The binding site on this endonuclease, from an unclassified Caudoviricetes virus, posed a problem of mixed chemistry. Its helices exposed tryptophan, phenylalanine and isoleucine side chains, which favor burial, beside a glutamate and several lysines and arginines, which are costly to strip of water without a polar partner.

Target sequence: MKPQIRRSKSSDNPLEKQEGMALTSWVRSHYPEALFAHVANEGQERKIAEGLVPGYPDYTLDEARGGYFGLRIELKRRKGGKLSDNQKDIAVKLLNNGYVWTACRGFPEAKAIIQWYMSMSKTVPLNVNPESEIPITSLSHN

Starting antibody Fv: VH: QVQLQESGPGLVKPSQTLSLTCSFSGFSLSNFYSIVGWIRQPSGKGLEWLAHIYFNGNAHYNPSLKSRLTISKDTSKNQVSLKITSVTAADTAVYFCAHRLFTDDAYDYWGQGTLVTVSS VL: DIQMTQSTSSLSASVGDRVTITCRASQSIDYFLNWYQQKPGKAVKLLIYYADELYSGVPSRFSGSGSGTDYTLTISSLQQEDFATYFCQQNYGLPTTFGQGTKLEIK

Folding the sequences together gives this model.
Amino acid sequence: MKPQIRRSKSSDNPLEKQEGMALTSWVRSHYPEALFAHVANEGQERKIAEGLVPGYPDYTLDEARGGYFGLRIELKRRKGGKLSDNQKDIAVKLLNNGYVWTACRGFPEAKAIIQWYMSMSKTVPLNVNPESEIPITSLSHN
Amino acid sequence: QVQLQESGPGLVKPSQTLSLTCSFSGFSLSNFYSIVGWIRQPSGKGLEWLAHIYFNGNAHYNPSLKSRLTISKDTSKNQVSLKITSVTAADTAVYFCAHRLFTDDAYDYWGQGTLVTVSS
Amino acid sequence: DIQMTQSTSSLSASVGDRVTITCRASQSIDYFLNWYQQKPGKAVKLLIYYADELYSGVPSRFSGSGSGTDYTLTISSLQQEDFATYFCQQNYGLPTTFGQGTKLEIK
């Protein structure tokens, strides 16, 4: 049986920004220690030359879980959202590099994915002390 | 047609381990679409969510019972199991298993429940 | 944990009545609220999900509304088969939690 994907409620089709604000508030409330960030991924050619990547996922969850290095979320409106060719190309690269990538139709789908992702055990990282292996103090003393 | 049915021991003595099995049909846990959860109801009281399990075997547990609970699945048999260790009279309840969709956190199909009594 | 309160444990009504059942969350739950119907000897039935979405096969006399912390289930014209216990559930946070139930009885 294929699952029924139930549409979100009383607002017919909230703006993507409204969905992102609800998602961000929810993540900060339920996973306050998680590194969850919105990534600028739209802009003109000057910003692209500065390193902005069109089609990069809207959100990163930098939590290593279940053998994955992190979660990447493309947030779409609940209705009418489609993946661009840039988004598809980047998704393949992320998946091949050990990230979970997903497109979510609104905050409810993103919430479900994050709850699932955070149910996996933390991946044991390399035991790296930044002061012993990456000389952060040399960068901060200049 | 989605159907779920609980089976359990009926009577369990205090300090023992309670083992429950949910047998289901009409969906599979081989992919991410479906989730199975366990909910209990003491006589004349409200419902208490216990745990749910994802397609990949990972789970969330109610923290009020977390160290006592283990949920697991056998995808090929269409079964989900729940174990509760060190039971007391407070664990006497009707136990339900239920289905929900991955993206819709409502339990849309429930079993009829199985009564478990914890008594000396 | 998010506590769900149904302040009315029992409600008497007659066939044809409009009935409203309320549910209050201890914090805002952003429409992540579901309504269920429970009858003795029967499987629990989902009625409403995501605050106001009617589940497939549920009669249109059932409706949900609310926002923030306050949510309601309404039965617009009560039928004989609607005498049952109704409970709400939040699924904004884990653990998901249920109200204590409101029993709807024949007046």

All structures and effects on binding described here were computed, and none was measured. Residues were numbered sequentially along each chain, without an antibody numbering scheme.

In the starting model, heavy Tyr54, Phe55, Asn56 and Phe102 gathered around target Trp116. Light Phe32 lay against target Phe107, Pro108 and Lys111, light Tyr92 met target Trp26 and His30, and light Tyr31, Tyr50 and Asp52 reached target Lys9 in a basic loop. A script chose the mutations, and each design was built on and compared with the best so far, termed the incumbent.

The first design combined heavy Asn58→Phe, heavy Phe102→Tyr and light Asp52→Ala, and ranked far worse than the start. Heavy Asn58 had hydrogen-bonded to the backbone of target Ser119, heavy Phe102 had rested on target Ala112, Ile113 and Trp116, and light Asp52 had formed a salt bridge with target Lys9. No reliable pose emerged, so a lost ion pair and a hydroxyl on a nonpolar patch remained only possible causes.

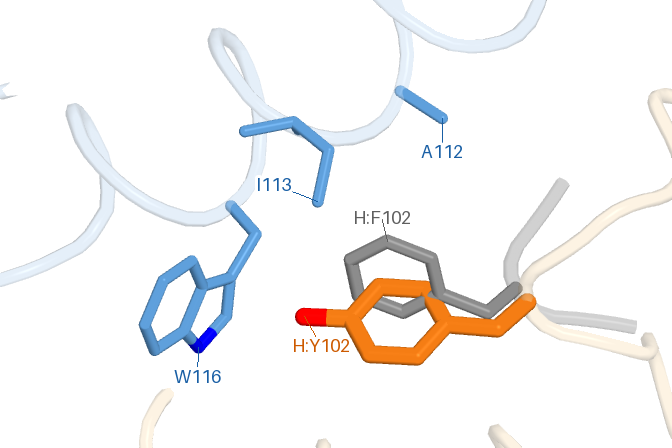
Heavy Phe102→Tyr is laid onto the earlier pose, with the old side chain gray, the new one orange, and target Ala112, Ile113 and Trp116 blue. The close-ups each come from a single predicted structure, whose polar contacts are dashed; a bond that most other predictions lack is treated as absent in the text.

Heavy Phe102→Met with light Gly93→Ser was predicted to be beneficial, and this design became the incumbent. Methionine kept the ring's contacts with target Ala112, Ile113 and Trp116, while heavy Phe32 newly settled against the latter two. Serine hydrogen-bonded to target His30, which glycine had only grazed. A more adaptable nonpolar side chain, the added bond or both could have accounted for the gain.

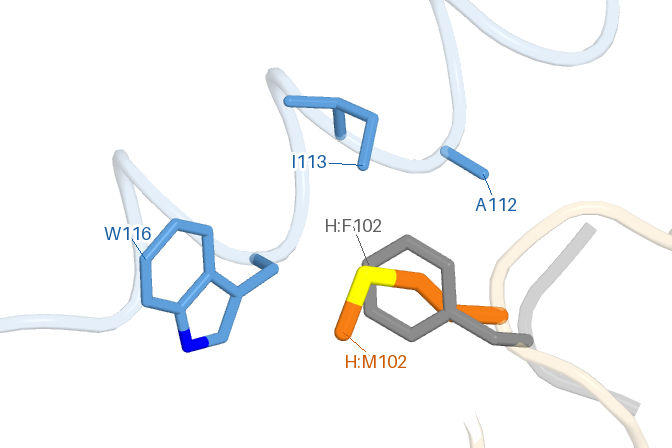
Heavy Phe102→Met is shown with target Ala112, Ile113 and Trp116.

Pairing heavy Thr103→Tyr with light Tyr92→Lys was predicted to weaken binding greatly. The threonine had contacted target Glu109, and the tyrosine had covered target Trp26 and His30. The model could not place the variant with confidence, although crowding at the first position and loss of an aromatic surface at the second were both plausible.

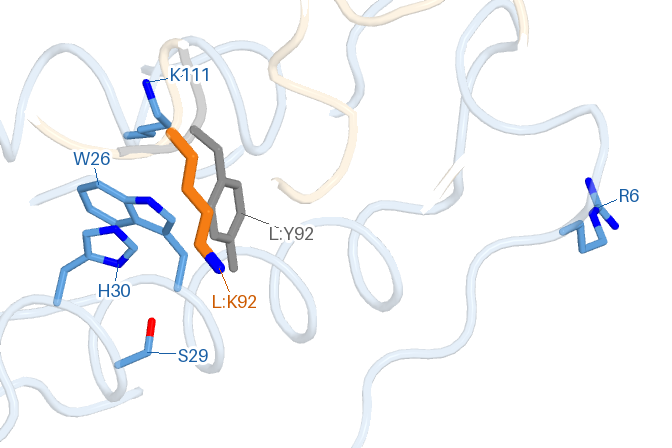
Light Tyr92→Lys is shown with target Trp26, His30 and Lys111.

Heavy Tyr54→Trp and light Tyr31→Ala together ranked far worse. Heavy Tyr54 had lain against target Trp116 and Ser119, while light Tyr31 had contacted target Arg7 and Lys9 and hydrogen-bonded to the Arg7 backbone. Without a dependable structure, the effect of enlarging one ring could not be separated from that of removing the other.

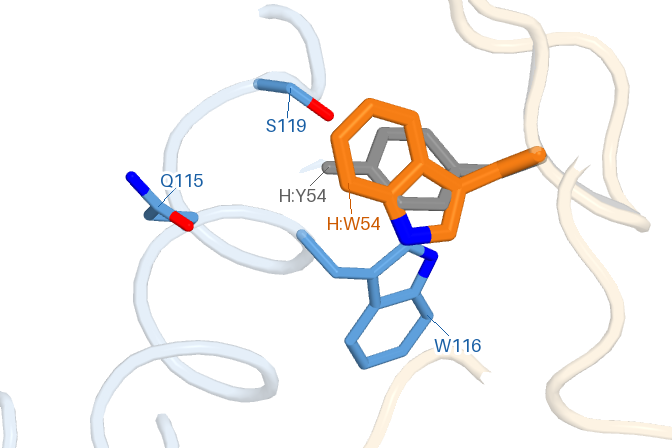
Heavy Tyr54→Trp appears beside target Gln115, Trp116 and Ser119.

Light Asp30→Ala with light Tyr31→Trp was predicted to be neutral, and the incumbent stood. Alanine gave up only marginal contacts with target Ala22 and Phe107. Tryptophan lost the tyrosine's hydrogen bond and its contact with target Lys9 but lay against target Ile5 and Arg7, apparently an even exchange.

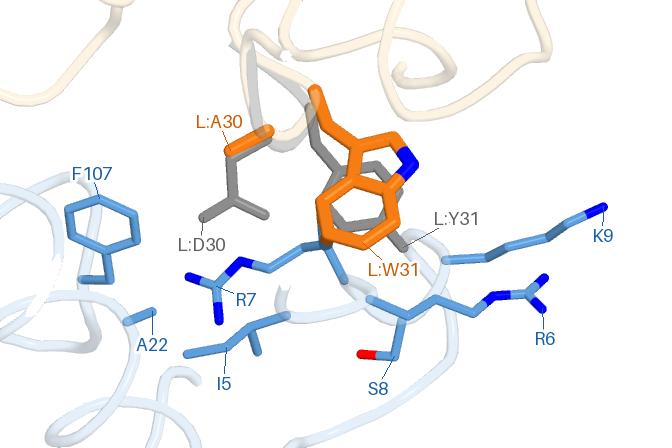
Light Tyr31→Trp and Asp30→Ala are shown with target Ile5, Arg7, Lys9, Ala22 and Phe107.

A design carrying light Glu53→Gln, Tyr92→Val and Leu94→His was much less likely to bind, by the model, and had no trustworthy pose. It removed the charge that had paired with target Lys9 and the ring that had covered target Trp26 and His30. The leucine had merely brushed target Gln115, which made the other two losses the likelier explanations.

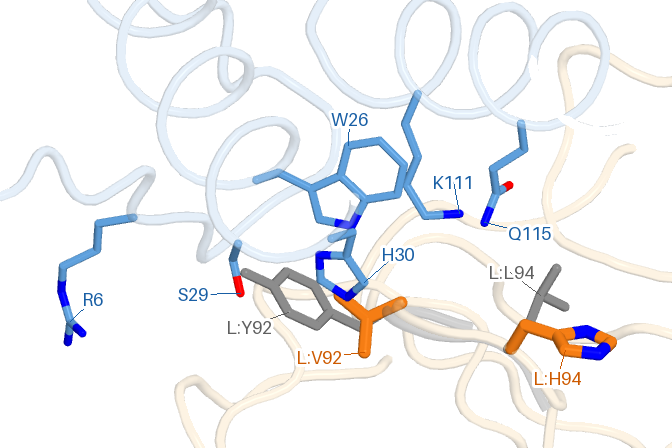
Light Tyr92→Val and Leu94→His appear with target Trp26, His30 and Gln115.

Heavy Tyr33→Arg with heavy Asn58→Ala was predicted to strengthen binding, and both mutations were carried forward. The tyrosine had made no persistent contact, whereas arginine formed a salt bridge with target Glu109 and hydrogen bonds to target Thr102 and the backbone of target Ala103. Alanine surrendered the hydrogen bond to the target Ser119 backbone and most of the packing on Ser119 and Met120. The arginine's reach and multiple hydrogen-bond donors probably outweighed that loss, though neither mutation was tested alone.

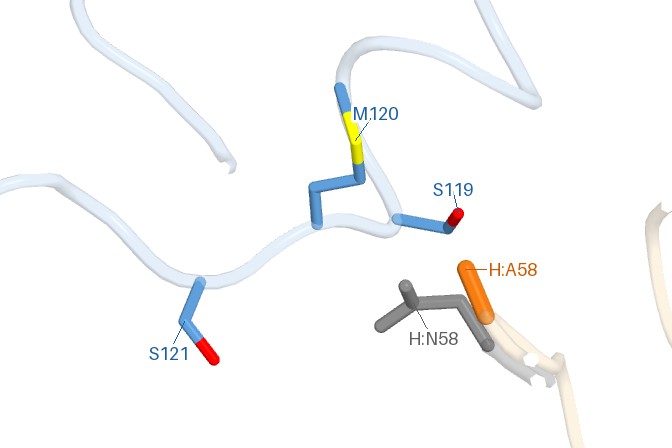
Heavy Asn58→Ala is shown with target Ser119, Met120 and Ser121.

Against this new incumbent, heavy Tyr54→Phe with light Phe32→Arg ranked far worse. The first mutation removed a hydroxyl from a ring adjoining target Trp116, and the second replaced the ring lying on target Phe107, Pro108 and Lys111. The resulting pose was uncertain, but a positive charge seemed ill suited to a nonpolar patch bordered by lysine.

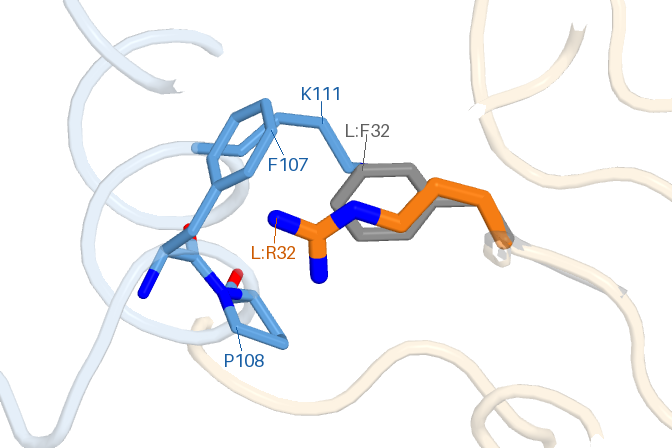
Light Phe32→Arg is laid onto the earlier pose beside target Phe107, Pro108 and Lys111.

Heavy Arg33→Val combined with heavy Met102→Tyr was predicted to be strongly deleterious, and no credible complex was obtained. Valine could not reproduce the arginine's bonds to target Thr102, Ala103 and Glu109, and tyrosine would have brought a polar tip toward target Ala112, Ile113 and Trp116. Tyrosine here had now appeared in two poorly ranked designs, though never alone.

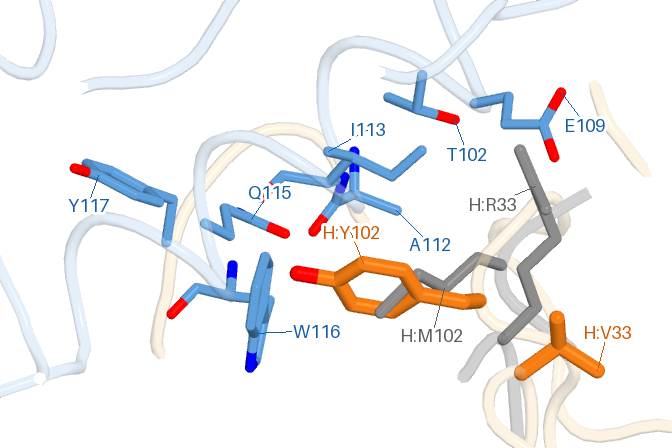
Heavy Met102→Tyr and Arg33→Val are laid onto the earlier pose with target Thr102, Glu109, Ile113 and Trp116.

The combination of heavy Tyr54→Phe, light Tyr50→Phe and light Tyr92→Arg ranked worse. Heavy Phe54 still met target Trp116. Light Phe50 stayed against target Arg78 and Pro108 and reached Ile5, but the hydrogen bonds to target Arg7 and Lys9 disappeared. Light Arg92 retained its packing and backbone hydrogen bond with target Trp26, yet lost His30 and approached target Lys2. Both the missing bonds and repulsion between like charges may have contributed.

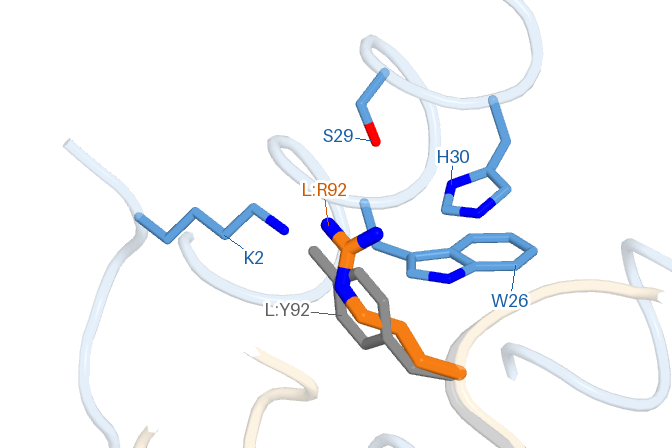
Light Tyr92→Arg appears with target Lys2, Trp26 and His30.

Heavy Met102→Phe with light Asp30→Leu was predicted to weaken binding. The restored phenylalanine touched the same target residues as methionine, so its contacts offered no explanation. Light Asp30, however, had acquired a salt bridge with target Arg7 in this incumbent, whereas leucine only skimmed target Phe107. That bridge had been absent when alanine was tolerated there, which might explain the different outcomes.

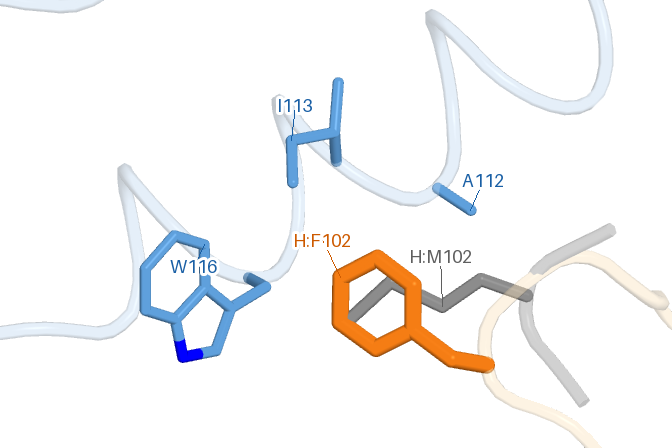
Heavy Met102→Phe is shown with target Ala112, Ile113 and Trp116.

Heavy Phe32→Leu, heavy Thr103→Ser and light Glu53→Asp left the ranking essentially unchanged and were not adopted. Leucine kept target Trp116 but lost Ile113, and serine lost the threonine's hydrogen bond to target Glu109. In possible compensation, aspartate paired with target Lys9 as well as the glutamate's partner, Arg78. Heavy Arg100 also gained a hydrogen bond to target Gln115 while nearing the like charge of target Lys111.

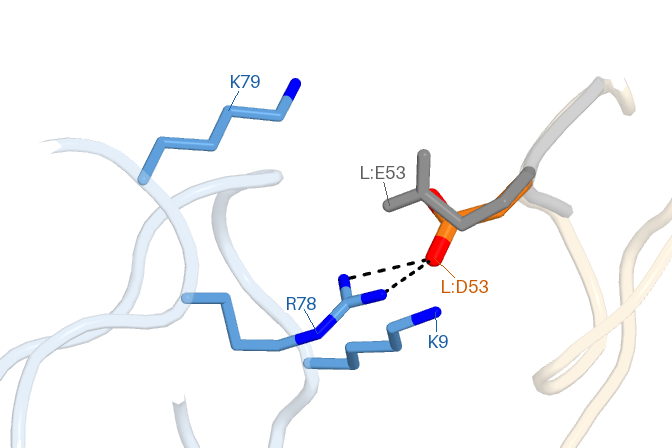
Light Glu53→Asp appears among target Lys9, Arg78 and Lys79.

Heavy Phe32→Leu and Thr103→Ser, this time with heavy Arg100→Phe, ranked better, and all three entered the incumbent. Leucine preserved the contacts with both target Ile113 and Trp116, while serine again traded the hydrogen bond to target Glu109 for a glancing contact. Heavy Arg100 had scarcely reached target Gln115, and phenylalanine found no lasting partner. The contacts therefore did not explain the gain, although removing a positive charge near a basic surface may have helped.

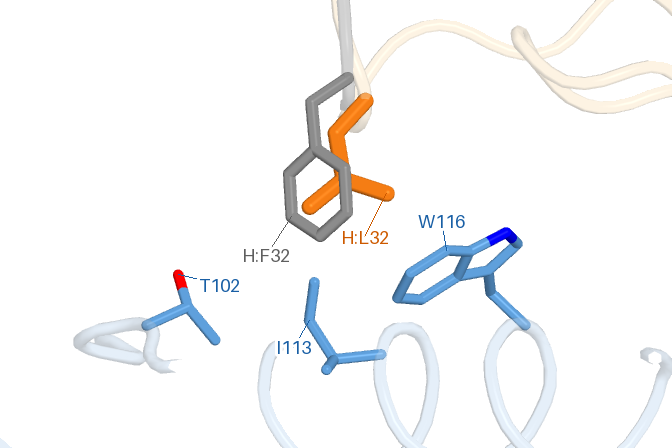
Heavy Phe32→Leu is shown with target Thr102, Ile113 and Trp116.

Heavy Tyr54→Glu with light Tyr92→Met made the antibody far less likely to bind, by the model. The heavy tyrosine had flanked target Trp116, and the light one had packed against target Trp26 and His30 while hydrogen-bonding to both through its backbone. The variant could not be placed reliably, perhaps because both tryptophans had lost an aromatic neighbor.

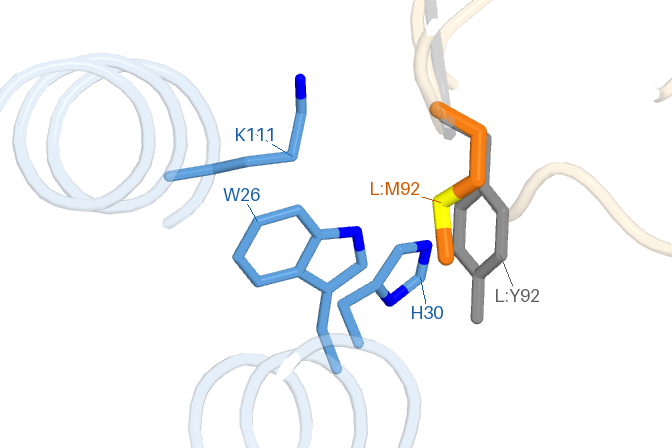
Light Tyr92→Met is laid onto the earlier pose beside target Trp26, His30 and Lys111.

Light Tyr31→Gly and Leu33→Val were predicted to be neutral together and were not retained. By this stage the tyrosine only grazed target Arg7, and neither glycine nor either residue at light position 33 engaged the target consistently, so there was apparently little to lose. A new salt bridge between light Glu53 and target Lys79 brought no evident net advantage.

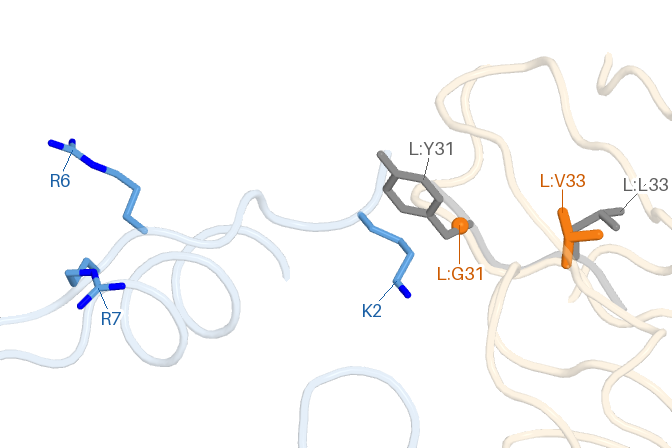
Light Tyr31→Gly and Leu33→Val appear with target Lys2, Arg6 and Arg7.

Heavy His60→Gln with light Glu53→Asp ranked about level with the incumbent, which remained in place. Glutamine kept the contact with target Ser119 but lost Gln115, and heavy Asn56 gained packing against target Trp116. Aspartate again added target Lys9 to the existing pairing with Arg78, suggesting that either acid could serve here.

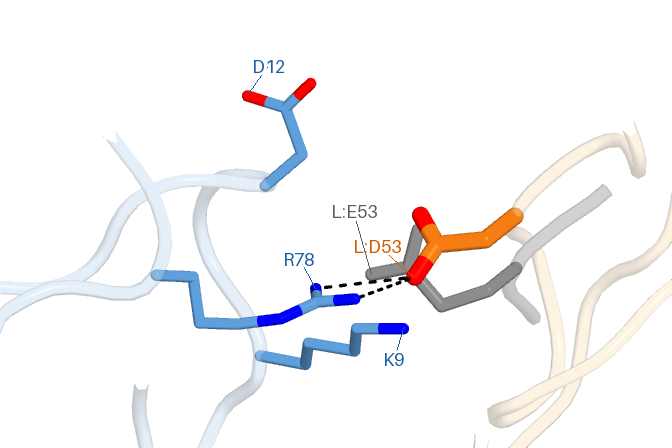
Light Glu53→Asp is shown with target Lys9, Asp12 and Arg78.

The best design overall thus carried heavy Phe32→Leu, Tyr33→Arg, Asn58→Ala, Arg100→Phe, Phe102→Met and Thr103→Ser, together with light Gly93→Ser. It ranked far better than the start, and its interface was predicted with confidence.

Final sequence: VH: QVQLQESGPGLVKPSQTLSLTCSFSGFSLSNLRSIVGWIRQPSGKGLEWLAHIYFNGAAHYNPSLKSRLTISKDTSKNQVSLKITSVTAADTAVYFCAHFLMSDDAYDYWGQGTLVTVSS VL: DIQMTQSTSSLSASVGDRVTITCRASQSIDYFLNWYQQKPGKAVKLLIYYADELYSGVPSRFSGSGSGTDYTLTISSLQQEDFATYFCQQNYSLPTTFGQGTKLEIK

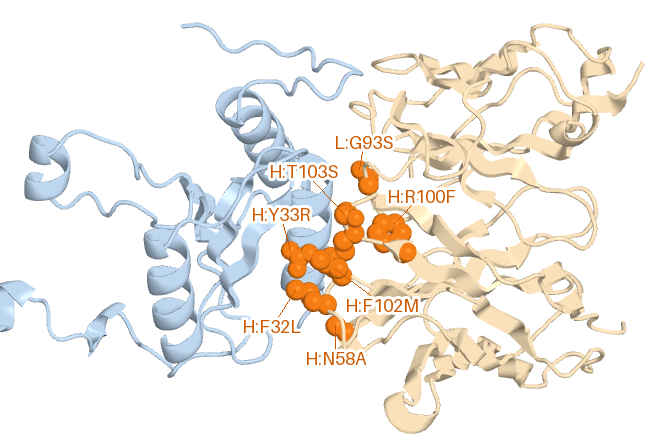
The final complex is shown with the target pale blue, the binder pale orange and the side chains that differ from the start as orange spheres.

Taken together, the predictions favored a nonpolar cover over target Ala112, Ile113 and Trp116, supplied by methionine at heavy 102, leucine or phenylalanine at heavy 32, and heavy Tyr54 and Phe55. They also favored aromatic rings at light 32, against target Phe107 and Pro108, and at light 92, against target Trp26 and His30. Around these patches, the preferred design matched polar groups: heavy Arg33 with target Glu109 and Thr102, heavy Asp105 with target Lys111, light Ser93 with target His30, light Tyr50 with target Arg7, and an acid at light 53 with target Arg78. Light 31 and heavy 60 appeared more permissive.

Because mutations always came in groups, the liabilities could only be inferred. The predictions argued against replacing the rings at light 32 and 92, whether with a positive charge or, at 92, an aliphatic side chain. They likewise disfavored designs with tyrosine at heavy 102 or 103, tryptophan or glutamate at heavy 54, or an uncharged residue in place of one that held a salt bridge.